Mutating a three-helix minibinder against a glutathione S-transferase family protein

The surface this binder covered was mostly helical, with a stretch of methionines, alanines and other nonpolar side chains alongside several arginines. It belonged to a glutathione S-transferase family protein from Hyphomicrobiales. All structures and binding changes described here were computed, and none was measured at the bench.

Target sequence: MLLIGVNRSPYTRRVAMTLNIYRIPFEQRQLSGFGNRAEVRASNPLGRIPALVLDSGETLIDSDAIVDHLDETYGGDRPLTPRSGADRRAVLKVAAMMMGACEKCLHAAYEGNHRPPEKVHQPWIDDCMAQAAALTSRLAEQPFFEVAEP

Starting binder, 76 residues: MSKFLEDVLEEVDTAILTSKSKSELRKSIKKIYKKIIKYLDDKFDKIDFNFDDDDDELMDFFSLLNIANNLVIIAS

A model of the two together, with the target as the first chain:
Amino acid sequence: MLLIGVNRSPYTRRVAMTLNIYRIPFEQRQLSGFGNRAEVRASNPLGRIPALVLDSGETLIDSDAIVDHLDETYGGDRPLTPRSGADRRAVLKVAAMMMGACEKCLHAAYEGNHRPPEKVHQPWIDDCMAQAAALTSRLAEQPFFEVAEP
Amino acid sequence: MSKFLEDVLEEVDTAILTSKSKSELRKSIKKIYKKIIKYLDDKFDKIDFNFDDDDDELMDFFSLLNIANNLVIIAS
């Protein structure tokens, strides 16, 4: 398998960790949607990372879809994300909250790094980071597997 | 990349590669997760988000949240 994406992408790292947990051998091509548009668009028309090229030549896009495929194909009796029921809903809810916190941090970084300094909207950055902090504080008080696991 | 992140990545890899049972892996993963969440919680109180040039602190933050998310899934 070929993983397309840079290691500094949290979404690329999610796929890489899942591959390692399932002991799936893979090669990685360190490409970003900003620096390597033509090569990334050959694998994903939206120019986004990560992408995973299967041994069949099929290309999967989006980290959620890639991890879902790995769970389905390599997860055996007990995949990382449960296949059905309340256990699946609980895992997906926590995953969505944590990925949402990542997205808030990423939006704050893009606002700060991609705008001229005089046009940076600091209140937007502060709000994004406050939302991520609020989630992290709740998780520190009640870790997921102490709340979600009976 | 911070020393904490480097240590966490190594600890996760060690737990995945050396654990002999799912139960042993879950125990190790839960300990690592709690360490990450406490670190992030402490950092949020002190973070000065200066987005000058290379914001390695923010990228470390993204990485730690992503690692923590995957550890929750593994420990489930």

Each candidate carried one mutation made on the current lead, meaning the best design up to that point.

The first candidate changed M to E at position 59, in the binder's third helix, where the methionine only grazed target R8. Applied to the starting design, the mutation was predicted to be binding-neutral. The glutamate formed a salt bridge with R8, and binder D55 gained a hydrogen bond to target N113. Such polar pairs may only have repaid the cost of shedding water.

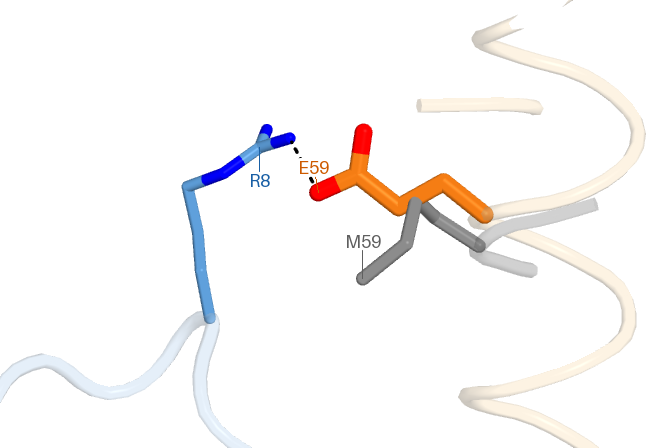
M to E at position 59 beside target R8, with the old side chain in gray, the new one in orange and target residues in blue. These views use one predicted model apiece and draw its polar contacts as dashes; the text follows the consensus of the predictions, so the two can differ.

Next came F to L at position 44, in the second helix, where the ring lay against target M129, A132, A133 and T136. The prediction was that this variant might well bind as tightly as the current lead. Leucine kept only A133 and T136, suggesting that the ring's extra reach added little.

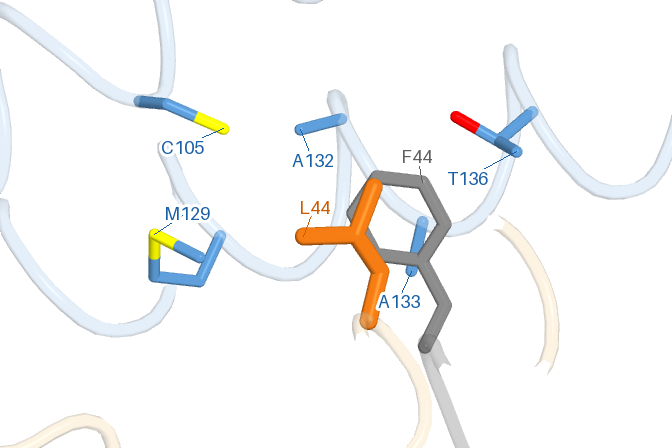
F to L at position 44, with target M129, A132, A133 and T136.

A to G at position 75 removed a methyl group that rested on target F145 at the end of the third helix. The computed effect on binding was neutral. Glycine hardly reached F145, and binder Y33 and K34 came away from target P143, so these contacts seemed dispensable.

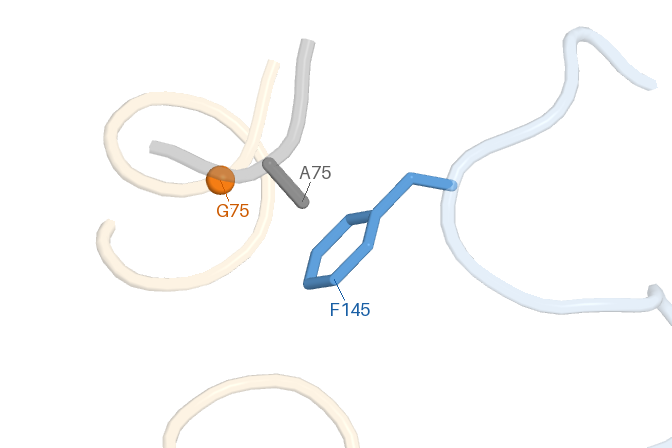
A to G at position 75, with target F145.

L to F at position 17 replaced a first-helix leucine that just brushed target R23. Predicted binding afterward was about the same, and the starting design remained the current lead. The ring settled on target N20, while binder K34 lost its contact with target P143 and its salt bridge to E146, perhaps an even trade.

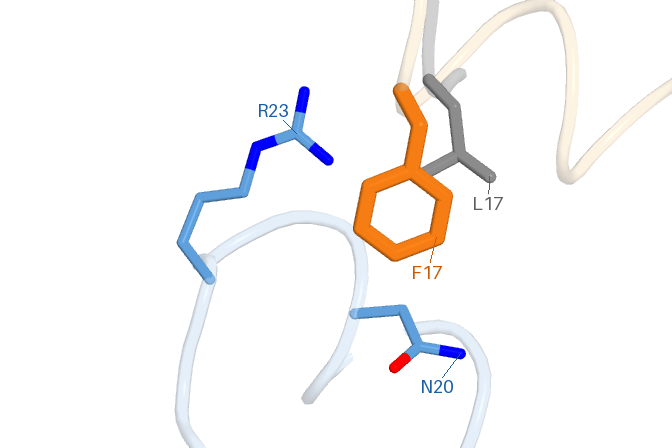
L to F at position 17, with target N20 and R23.

V to Q at position 72 altered a third-helix residue lying against target V94 and F144. In the prediction it strongly favored binding, and this candidate became the current lead. Glutamine kept those neighbors and added target M98, while binder M59 reached target L106 and binder N69 reached target M99. Glutamine has a polar tip, but its methylenes can pack against nonpolar groups, so its greater length probably helped.

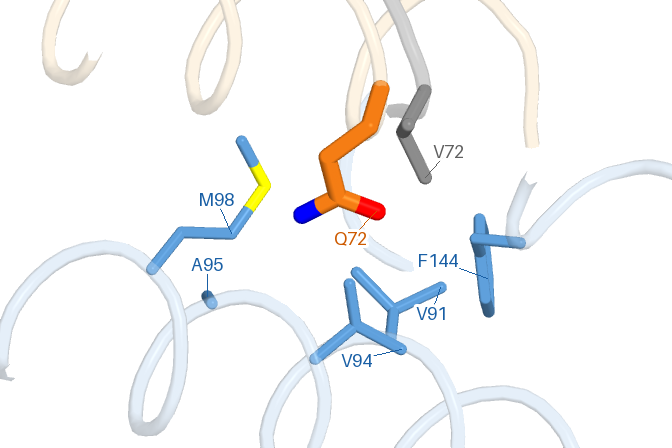
V to Q at position 72, with target V94, M98 and F144.

S to D at position 63 put a negative charge on the third helix, where serine had made no consistent target contact. As modelled, the variant looked likely to bind more tightly, and it became the current lead, with Q72 retained. The aspartate formed a salt bridge with target R13, plausibly putting an idle position to use beside a positive patch. Binder K22 and N69 also gained hydrogen bonds to the backbones of target R78 and A95, respectively.

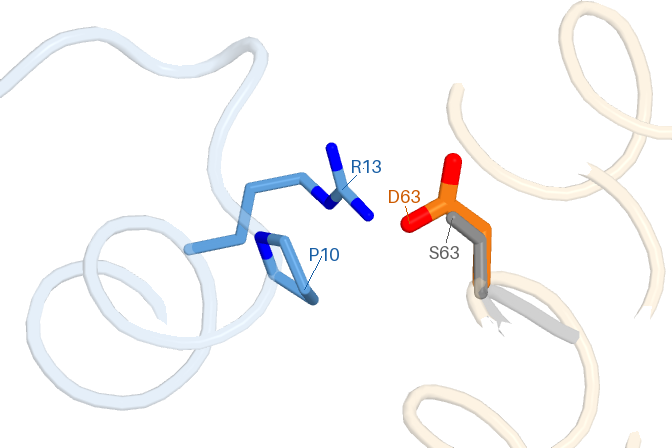
S to D at position 63, with target P10 and R13.

D to F at position 41 replaced a second-helix aspartate that sat against target S137 and A140. The predicted effect on binding was a large reduction. The binder could no longer be placed with confidence, leaving no reliable contacts to interpret. One guess is that the ring was too bulky for the space.

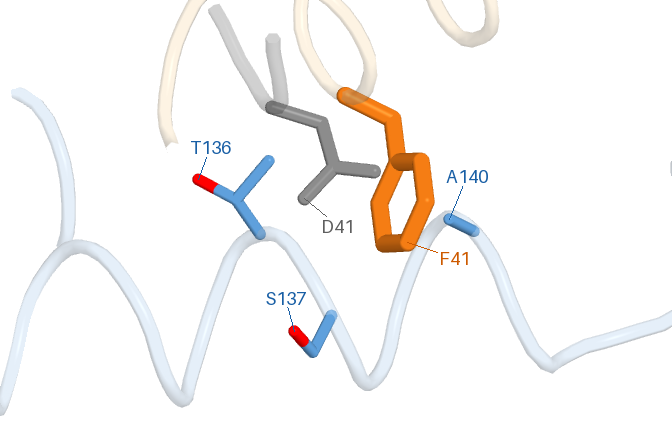
D to F at position 41, with target T136, S137 and A140.

I to L at position 16 changed a first-helix residue that nestled against target M17, N20 and I21 and made a backbone hydrogen bond to R23. Computed binding afterward was far weaker. Leucine held no lasting contact, and binder L17, S19 and K22 lost theirs with target N20, R23 and R78. Since the two side chains are isomers, the position of the branch probably mattered.

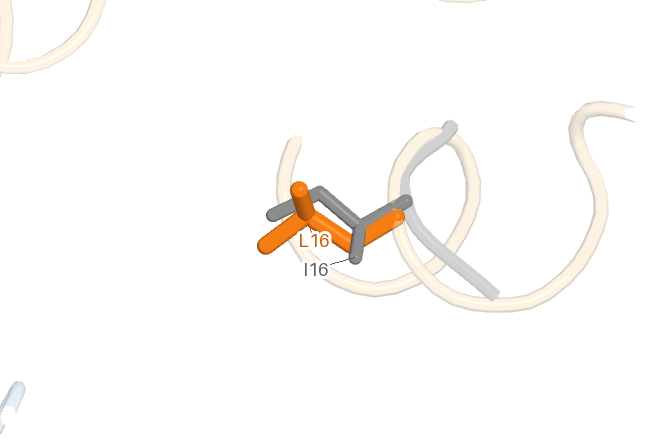
I to L at position 16, with the old binder laid onto the new pose and no target residue near enough to draw.

F to L at position 44 then came up again, now alongside binder D63 and Q72, with the ring still on target M129, A132, A133 and T136. Applied to the current lead, it was predicted to be binding-neutral. Leucine again kept A133 and T136, which apparently sufficed in this background too.

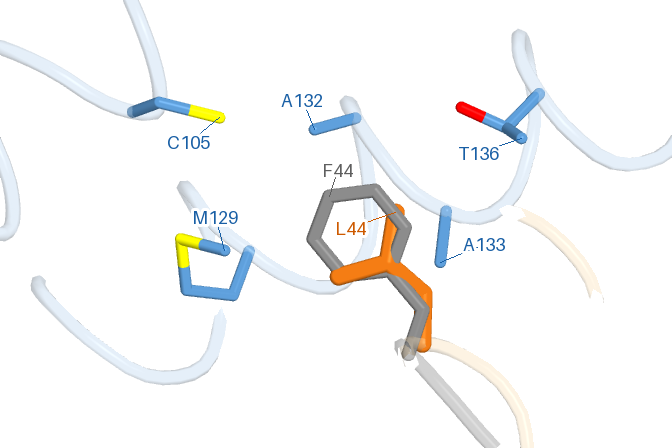
F to L at position 44, shown among target M129, A132, A133 and T136.

Q to V at position 72 restored the original residue where glutamine touched target V94, M98 and F144. This variant was expected to bind far less tightly than the current lead. Valine kept only F144, binder V12 left target M17, and binder N69 lost its hydrogen bond to target A95. New packing elsewhere did not compensate, supporting the idea that this position needed reach.

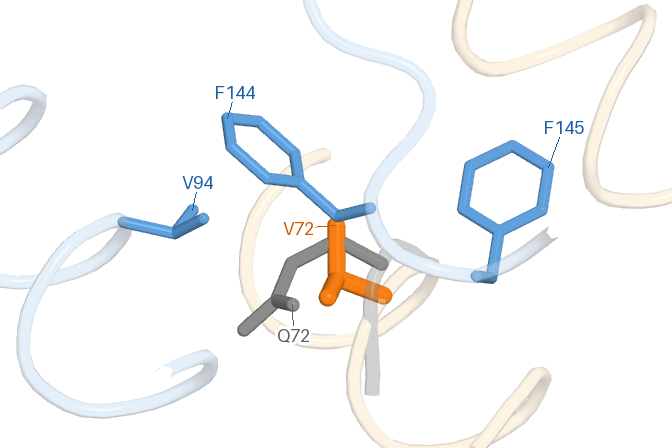
Q to V at position 72, with target V94, F144 and F145 and the old binder laid onto the new pose.

L to Y at position 17 replaced a leucine that by now rested on target N20. Judged against the current lead, the modelled effect was neutral. Tyrosine only skimmed target R23, and contacts elsewhere were both gained and lost. With phenylalanine also tolerated, this side chain seemed to contribute little.

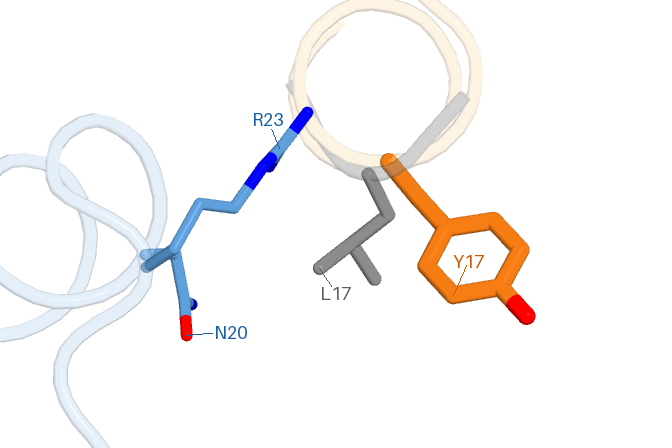
L to Y at position 17, with target N20 and R23.

N to F at position 66 changed a third-helix asparagine that touched only target P10. Predicted binding afterward was stronger, and F66 joined D63 and Q72 in the current lead. The ring kept P10 and extended to target Y11, R14 and M99. Filling this largely nonpolar space likely outweighed the loss of binder N69's hydrogen bond to target A95.

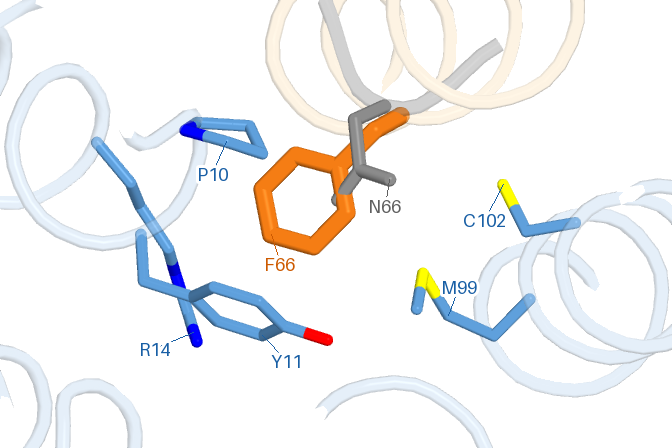
N to F at position 66, with target P10, Y11, R14 and M99.

I to M at position 29 involved a second-helix residue with no persistent target contact. The mutation was computed to disfavor binding heavily. Methionine grazed target M17 and I21, and despite some gains elsewhere, binder M1, L9 and V12 came off target R8, R13 and M17. The isoleucine may have supported the first helix from within the binder.

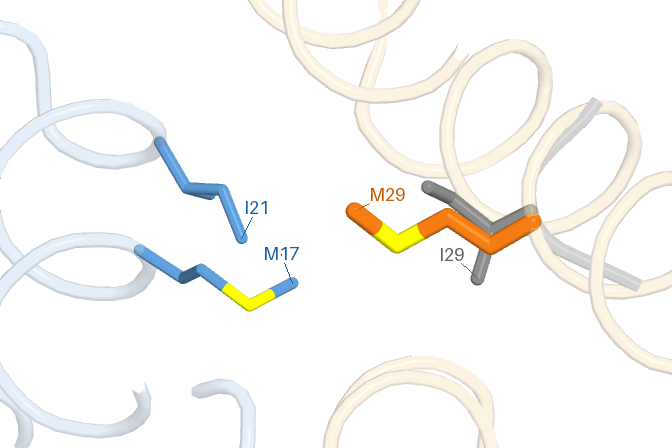
I to M at position 29, with target M17 and I21.

Y to T at position 33 shortened a second-helix side chain that lay against target M98 and F145. By prediction, the variant bound far less tightly than the current lead. Threonine touched target F144 instead, as did binder K30 and K34, and the first helix lost contacts with target M17 and N20. The small residue probably could not span the space the ring had filled.

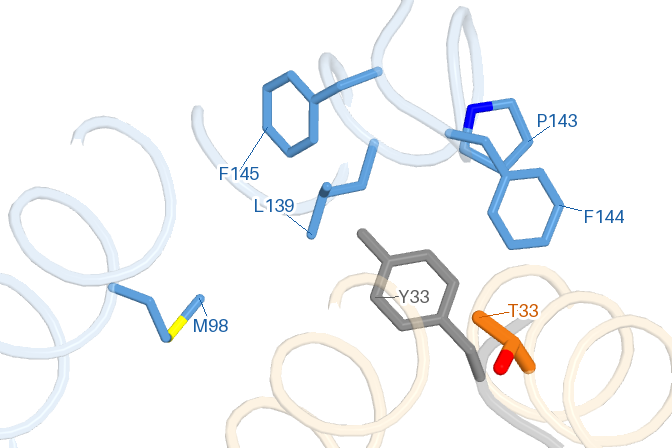
Y to T at position 33, with target M98, F144 and F145.

L to N at position 9 replaced a first-helix leucine that leaned on target R13. The computed effect was a large reduction in binding. Asparagine found no stable partner, and binder M1 and V12 left target R8 and M17. Arginine has a nonpolar stem, which presumably suited leucine better than an amide.

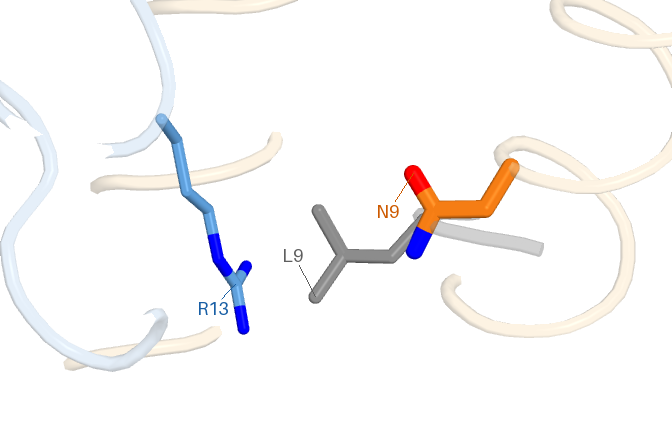
L to N at position 9, with target R13.

I to M at position 16 put an unbranched chain where isoleucine met target M17, N20, I21 and R23. Modelled binding afterward was far weaker. Methionine made no lasting contact, the binder shifted on the target, and binder M1, L9 and L17 lost their packing. Together with the leucine result, this suggested that hydrophobicity could not substitute for isoleucine's shape.

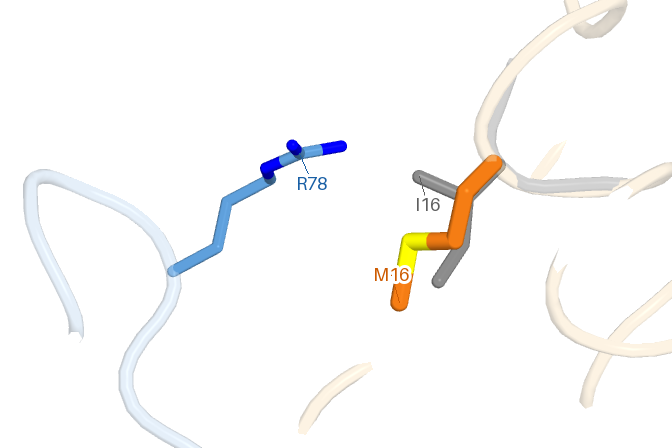
I to M at position 16, with target R78 and the old binder laid onto the new pose.

I to M at position 74 changed a third-helix residue resting on target I21. Applied to the current lead, it was predicted to disfavor binding strongly. Methionine went to target L80 instead, while binder V12 and L25 lost target M17 and I21. The isoleucine may have held that nonpolar cluster together.

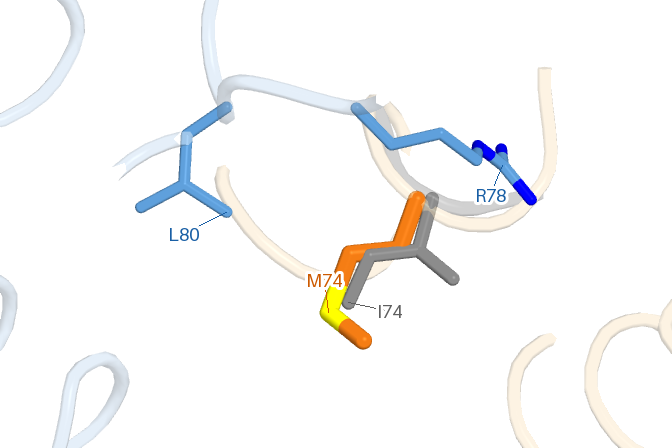
I to M at position 74, with target R78 and L80 and the old binder laid onto the new pose.

F to Y at position 44 added a hydroxyl to the ring on target M129, A132, A133 and T136. The variant was expected to bind about as tightly as the current lead and was not kept. Tyrosine lay on target M129, A130 and A133, and binder F49 lost a backbone hydrogen bond to target Q122. The patch appeared able to accept several large side chains.

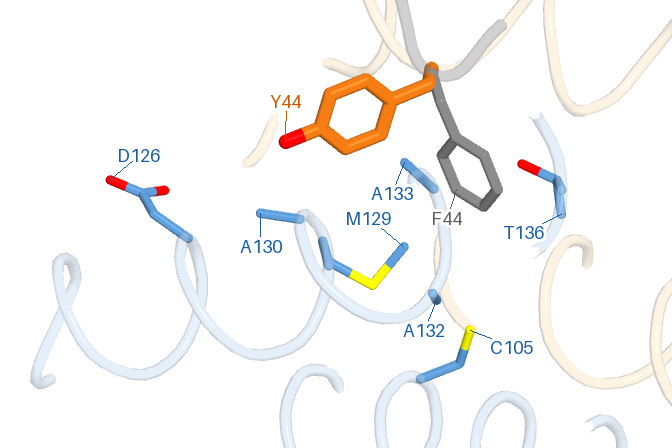
F to Y at position 44, with target M129, A130, A133 and T136.

The best design overall combined V to Q at position 72, S to D at position 63 and N to F at position 66. It was predicted to bind far better than the start, with a confidently modelled interface.

Final binder: MSKFLEDVLEEVDTAILTSKSKSELRKSIKKIYKKIIKYLDDKFDKIDFNFDDDDDELMDFFDLLFIANNLQIIAS

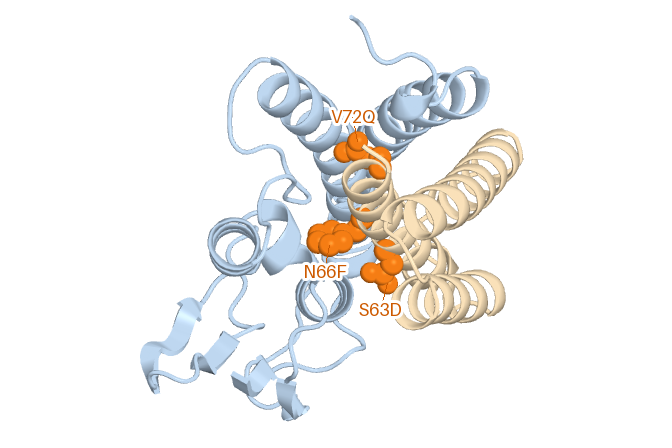
The whole final complex, with the target in pale blue, the binder in pale orange and the side chains that differ from the start as orange spheres.

On the binder's third helix, the predictions favored glutamine at 72 reaching target V94 and M98, an aromatic ring at 66 among target P10, Y11, R14 and M99, and an acidic residue at 63, which paired with target R8 and R13 in the final model. They also favored keeping binder I16 and I74 against target I21, binder L9 on target R13, and the ring of binder Y33 against target M98 and F145. Binder positions 17, 44, 59 and 75 tolerated what was tried without any gain.

The predictions argued against a bulky ring at binder position 41, a short side chain at 33 or 72, and a polar amide at 9. They also warned against swaps that look conservative: every replacement tried for the binder's isoleucines at 16, 29 and 74 sharply weakened predicted binding, even at 29, which had no steady contact with the target.